# Side-chain substitutions in a minibinder for a bacterial phosphohydrolase

The target is a bacterial metal-dependent phosphohydrolase.

Target sequence: MNKKWSIDDIQNTWQLATKLHDGQKYGGANQGEHIEYINHIGSVVFEIMTAITMEDGMNSDLAIKCAILHDTIEDTNLSYDDILSRFGSAVANGVLALTKKENISGKREKMLDSLNRIKEQPKEIWAIKMADRISNLYAPPFYWTNEKKKEYLEEARLIHNELQAGNNYLGMRLANKITEYQKFID

Starting binder sequence: GALTKQELSDAITELASQAEDDDDPAEVADRLRAIVDRVRDPGLDPALLEEAEGRLATLLQRLENGEVTIREVRRALHAIARGVRETPLQ

Here is the predicted structure of the unmutated complex.
């Protein structure tokens, strides 16, 4: 029987994330929408929890904790050492791999570096990257141009090509979202 | 009409939510300058002016001088918008 996760650990991890992202917002599909960033974090967690129910083989504790924390190094003051101390090396290394390096010039080069580092991690981290992109392939922000949408879609294809072996359910789901996204592009 | 607390907070939040790491810093600076100019218009509540003007102007100068990344700008803008929302009006 697969060990699923500790609800107490999830609650503690979630509380930390809500404090770290407090006051951060992003724009939605409609003008004037200012959505709490924790909503995005929750969307990724929902994708991961669903994937755990749809396909065996994932370390649920690692996957859910990394999903909750996946933007904390990138977007908050939480450091790798903070995560290492509190959550252990597997979680810290996973979150670090999901964090793009600022010192790489070029959008494509940054993504390729990120994907290469993710591929060195357990498959749970591959799944989180796919879940992150899936959550962002709903309706695009109202202020994006067709060029921006096309670039985002091509980046999604790269993610799918490189990481789909990490989880069959999420790989198929990402492929479907990529196909459906064409409706937002003229 | 005079810029309200909600309008100022929304403008700052909109820029913070839309600015992306690969955007042209000059374009982000132009949008930030527009907000600074609106804060400096006559008629703004003095408490809002005190809370926001110096912080936004300093951030703009640092961005124009290449002293901060767009990621750092987003973090600062979120903090300023929060300060604006929490500022009591007179």

All structures and binding outcomes here are computed predictions, not measurements.

## 1. S17I, R71I and H78F

With S17I, R71I and H78F, predicted binding is greatly improved. On binder helix 1, S17 touches only target Y26, whereas I17 also reaches K25, H34 and Y143, with a backbone hydrogen bond to Y143. On helix 4, F78 keeps histidine's contacts with target Q24 and K25 and adds G23. I71 gives up salt bridges to target E74 and E102.

Added nonpolar packing probably outweighs the lost charge pairs, although the three effects cannot be separated. This variant becomes the baseline.

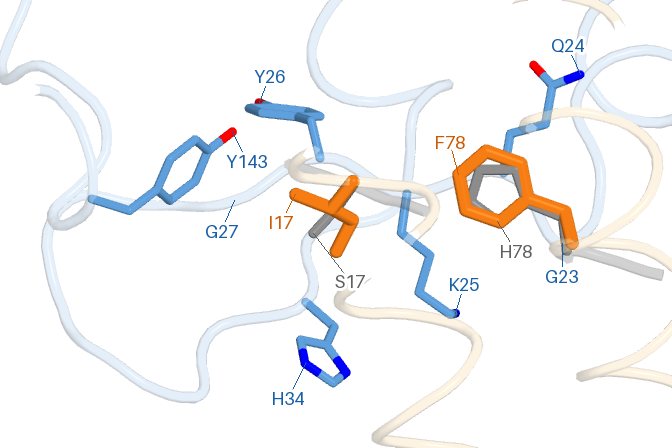
S17I and H78F near target Q24, K25, Y26, H34 and Y143, with old side chains gray, new ones orange and target residues blue. Each close-up shows one of several predicted models, with close polar atoms joined by dashes; the discussion ignores those that don't recur across predictions.

## 2. D22Y

The binder loop substitution D22Y is predicted to be neutral. Aspartate pairs with target K107 and K148, while tyrosine finds no lasting partner. Neighboring binder D21 gains hydrogen bonds to target Y143 and W144, which may compensate. The baseline stands.

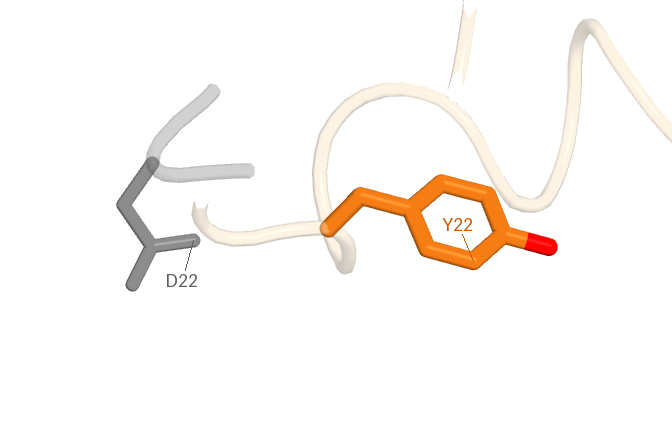
D22Y, with the old binder overlaid on the new pose and no target residue near enough to draw.

## 3. D10S

D10S makes predicted binding much weaker. On helix 1, D10 rests against target H34, which the shorter serine only grazes. This lone substitution suggests that aspartate's reach, its charge or both matter beside the histidine ring. D10 stays.

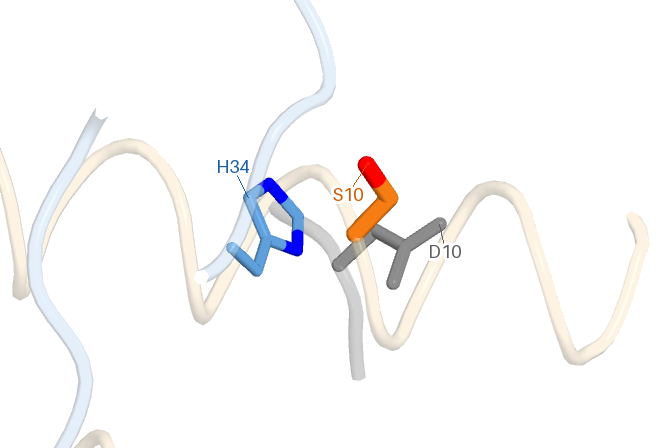
D10S beside target H34.

## 4. D21L, I71P and R85F

Together, D21L, I71P and R85F leave predicted binding essentially unchanged. Two like-charge pairings disappear: binder D21 near target E74, and binder R85 near target K25. L21 lies against target K100 and E102, P71 also meets E102, and F85 has no stable contact.

These apparent gains may be offset by the cost of proline in helix 4. None is carried forward.

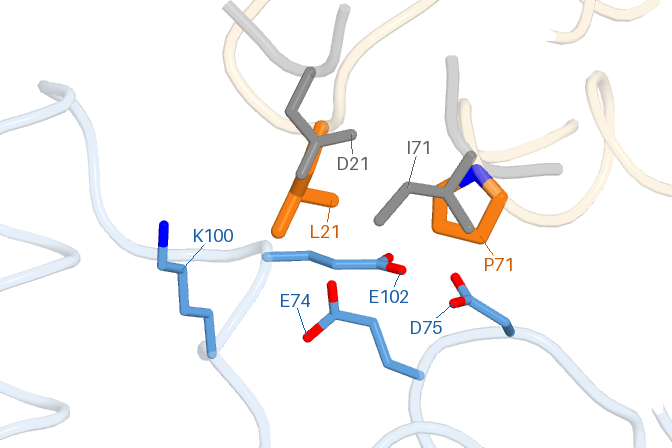
D21L and I71P near target E74, D75, K100 and E102.

## 5. E14T, I17L and E20F

The combination E14T, I17L and E20F is predicted to be strongly deleterious. In the baseline, E14 hydrogen-bonds to target H34, E20 does so to target W144, and I17 sits among the target's aromatic rings. The variant cannot be placed reliably, so its contacts are unknown. Phenylalanine cannot replace glutamate's side-chain hydrogen bond, and leucine branches differently from isoleucine, but no single cause is established. The baseline is retained.

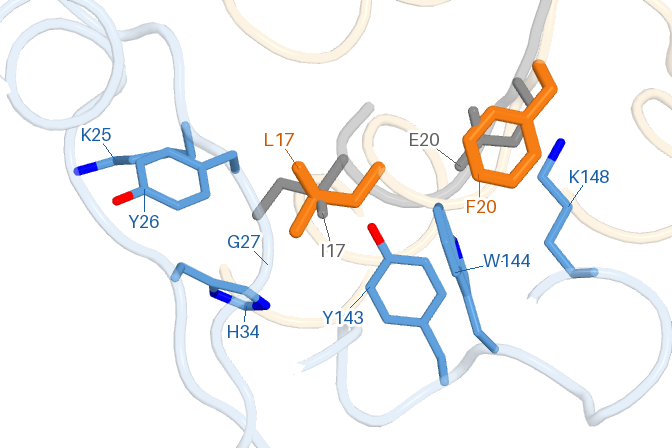
I17L and E20F with target Y26, H34, Y143, W144 and K148.

## 6. E14T, D22E and F78W

With E14T, D22E and F78W, the modelled interaction gets weaker. T14 still hydrogen-bonds to target H34, but E22 loses the salt bridges to target K107 and K148. W78 contacts target Q24 alone, where phenylalanine spans G23 to K25. The larger ring may fit this stretch poorly, though it is not tested alone. The substitutions are dropped.

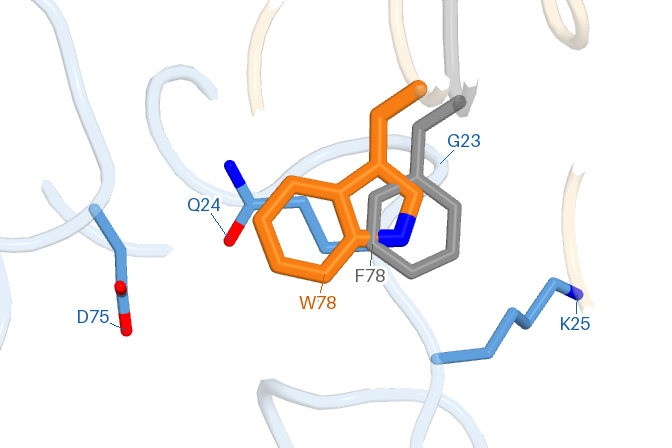
F78W near target G23, Q24, K25 and D75.

## 7. T13L, I17S and F78Q

Predicted binding with T13L, I17S and F78Q is sharply reduced. All three original residues touch target K25, and T13 and I17 also touch H34. The variant's placement is too uncertain to assign contacts, but polar residues at 17 and 78 plausibly remove nonpolar packing from both helices at once. The baseline holds.

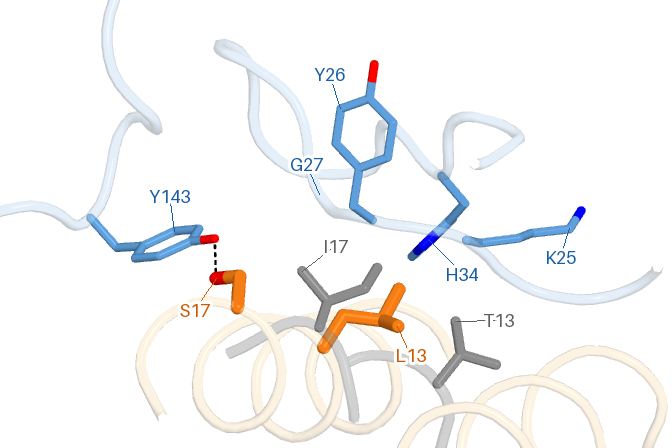
I17S and T13L with target K25, Y26, H34 and Y143.

## 8. D10G

D10G greatly weakens the modelled interaction, and no dependable bound arrangement emerges. Glycine has no side chain to lay against target H34 and may also loosen helix 1. As with serine, a smaller, uncharged residue fails to replace aspartate, so D10 is kept.

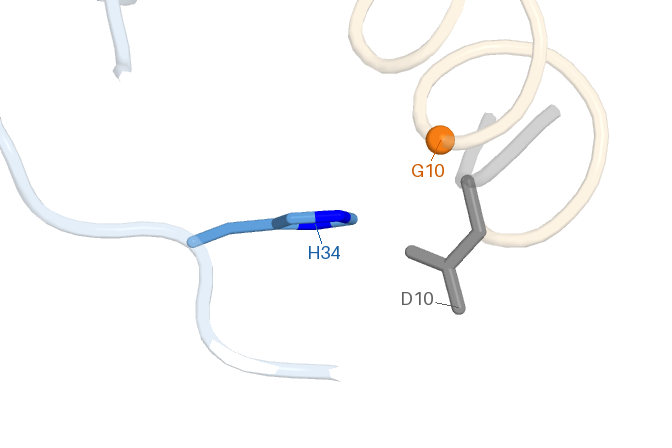
D10G beside target H34.

## 9. E14D and I71R

With E14D and I71R, predicted binding is stronger. The shorter D14 preserves the hydrogen bond to target H34. Where I71 only brushes an acidic patch, the restored arginine lies against target E74 and E102 and forms a salt bridge with E102. Binder R75 also gains a hydrogen bond to the backbone of target T76.

Charge complementarity is a likely contributor, but D14 may help too. Both substitutions enter the baseline.

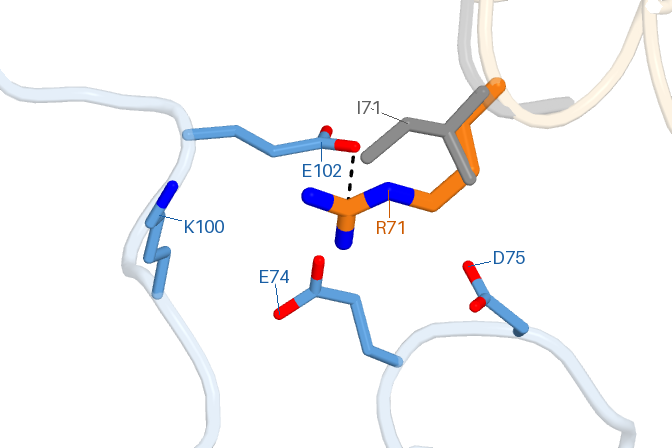
I71R near target E74, D75, K100 and E102.

## 10. I17S and A76V

The pair I17S and A76V is predicted to be highly deleterious. I17 contacts target K25, Y26, G27, H34 and Y143, of which serine retains only Y26. Binder position 76 has no persistent target contact as either residue. Lost packing at 17 is the simpler explanation, although valine could disturb helix 4. Neither is adopted.

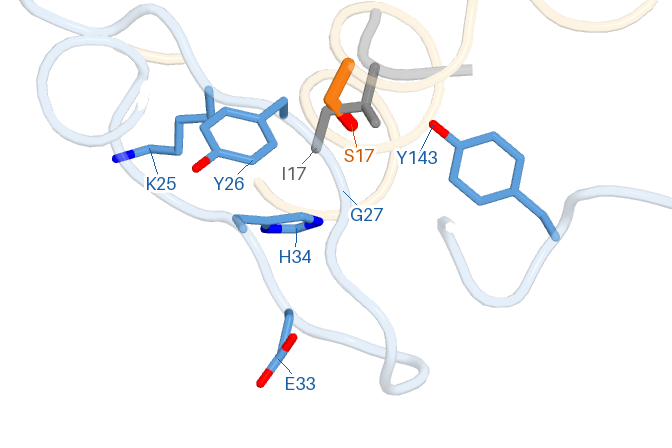
I17S among target K25, Y26, G27, H34 and Y143.

## 11. T13L, Q18E and F78Q

T13L, Q18E and F78Q together reduce predicted binding. On helix 1, L13 still meets target K25 and H34, and E18 still meets Y143. Q78 keeps target Q24 but exchanges the ring's wider packing for a hydrogen bond to the K25 backbone. That trade may be unfavorable, and binder E20 also loses its bond to target W144. The baseline remains.

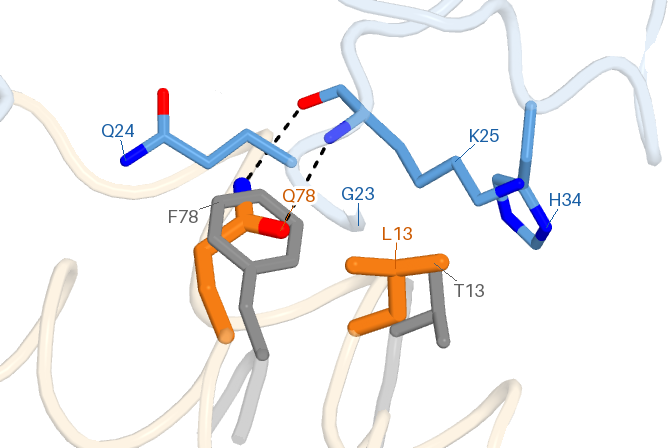
F78Q and T13L near target G23, Q24, K25 and H34.

## 12. Q18S, R75H and F78D

With Q18S, R75H and F78D, the modelled interaction gets much weaker. S18 still touches target Y143. H75 stays against target D75 but lacks arginine's hydrogen bonds to the T76 backbone and N77, while D78 contacts only target Q24. Helix 4 thus loses both polar and nonpolar contacts, which probably explains the decline. The variant is set aside.

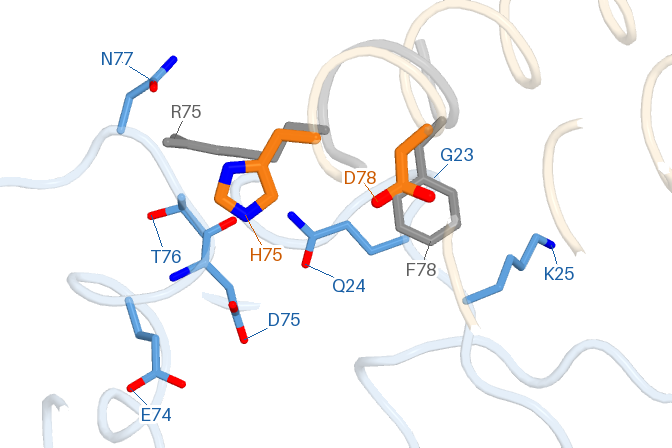
R75H and F78D near target Q24, K25, D75, T76 and N77.

## 13. D10H and R71N

D10H with R71N leaves predicted binding far weaker. No trustworthy pose is available to show new contacts. Histidine removes the negative charge beside target H34, and asparagine cannot reproduce arginine's salt bridge to target E102. Either loss could contribute, and the baseline keeps D10 and R71.

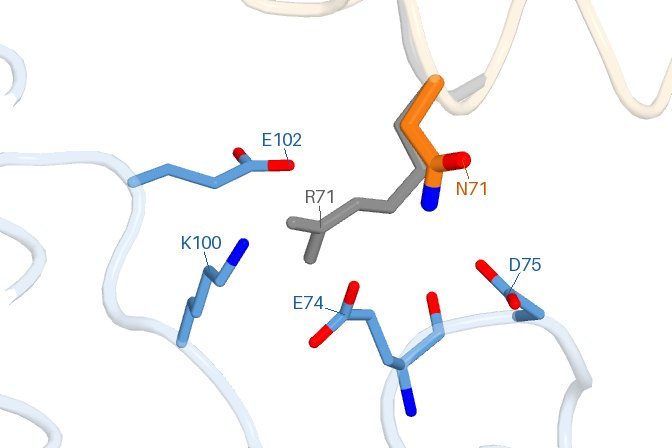
R71N, with the variant overlaid on the earlier pose, near target E74, D75, K100 and E102.

## 14. D14Y, E20Y and R85S

Combining D14Y, E20Y and R85S greatly reduces predicted binding. Y14 touches target G32, H34 and F142, hydrogen-bonding to the G32 backbone instead of H34. Y20 hydrogen-bonds to target Y143 and W144 but forfeits the K148 salt bridge. S85 removes a like charge near target K25 and makes no lasting contact.

The tyrosines' new contacts may not repay the loss of the acids, but the cause is unresolved. The baseline stays.

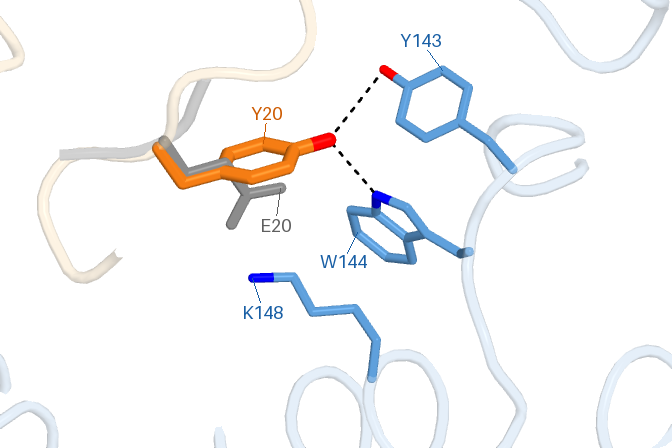
E20Y near target Y143, W144 and K148.

## 15. R82K

R82K is predicted to be beneficial. From helix 4, both arginine and lysine lie against target D22 and form a salt bridge with it. Lysine actually loses a hydrogen bond to that residue's backbone, so the contacts do not explain the gain. K82 joins the baseline.

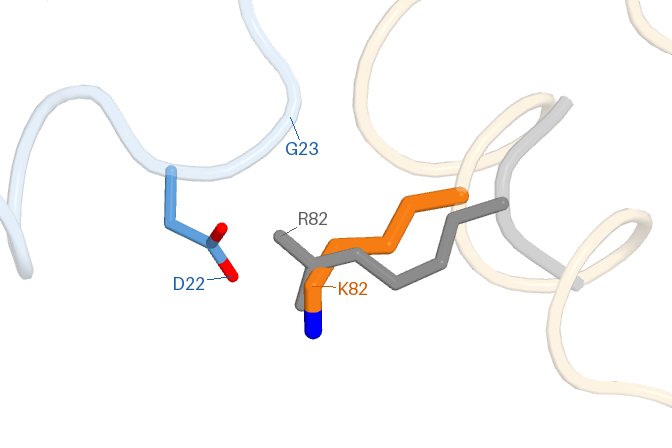
R82K beside target D22 and G23.

## 16. D14H, D22L and R75H

With D14H, D22L and R75H, predicted binding is weaker. H14 trades the hydrogen bond to target H34 for contact with F142 and Y143. L22 loses only a glancing contact with target K107. H75 bonds to the backbone of target E74 and D75 instead of T76, and binder E20 loses its salt bridge to target K148. The replacement contacts appear less favorable overall, and the substitutions are not kept.

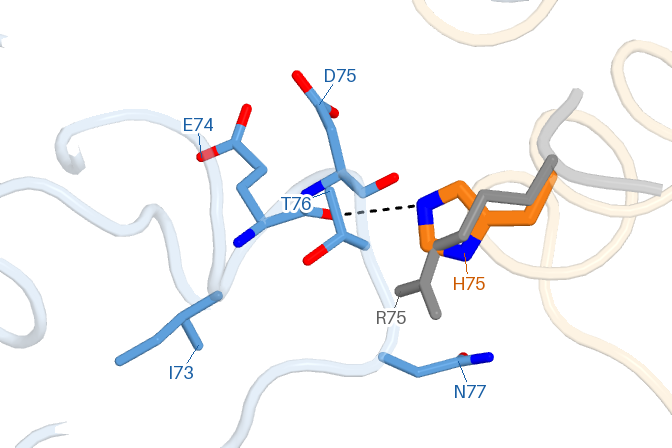
R75H beside the target loop from I73 to N77.

## 17. R74A, R75L and F78L

The set R74A, R75L and F78L is predicted to be severely deleterious. A74 loses a marginal contact with target D75. L75 cannot supply arginine's hydrogen bond to target T76, and L78 merely skims target G23 to K25. Binder T69 and R71 also lose contacts with target E102, suggesting a wider loosening along helix 4. The baseline is retained.

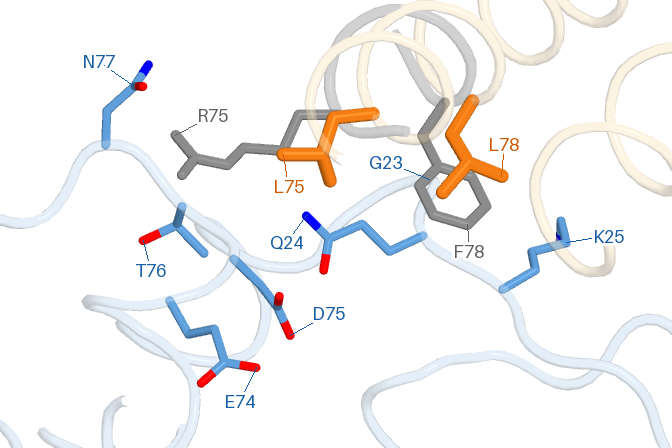
R75L and F78L near target G23 to K25 and E74 to N77.

## What the predictions favor

The best design is variant 15, which carries E14D, S17I, H78F and R82K. Its modelled interface is confident, and its predicted binding is much stronger than the starting design's.

Final sequence: GALTKQELSDAITDLAIQAEDDDDPAEVADRLRAIVDRVRDPGLDPALLEEAEGRLATLLQRLENGEVTIREVRRALFAIAKGVRETPLQ

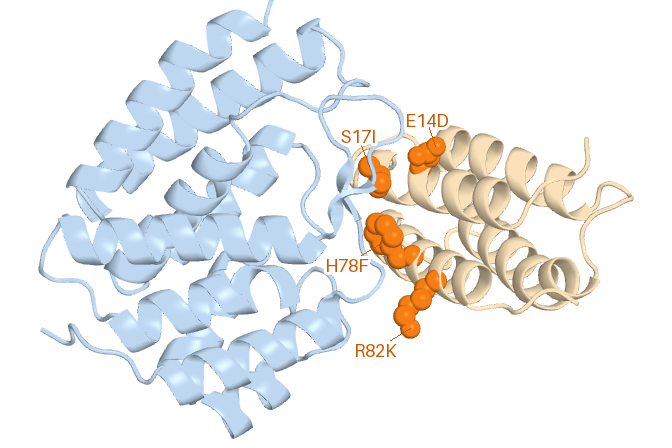
The final complex, with the target pale blue, the binder pale orange and side chains that differ from the start as orange spheres.

The predictions favor two nonpolar anchors: isoleucine at binder position 17, among target Y26, H34 and Y143, and phenylalanine at 78, across target G23 to K25. Every replacement of these anchors accompanies weaker predicted binding, though always alongside other substitutions.

Around the anchors, the favored residues are polar or charged. Binder D10, T13 and D14 meet target H34, and E20 pairs with target K148. Helix 4 offers long, basic side chains to the target's acidic loops: R71 to E102, R75 to D75 and the T76 backbone, and K82 to D22.

The predictions argue most directly against serine or glycine at binder position 10. Combined substitutions also caution against polar anchors, a larger or nonaromatic residue at 78, aromatic residues at 14 and shorter side chains at 75. Binder positions 21, 22 and 85 appear more tolerant.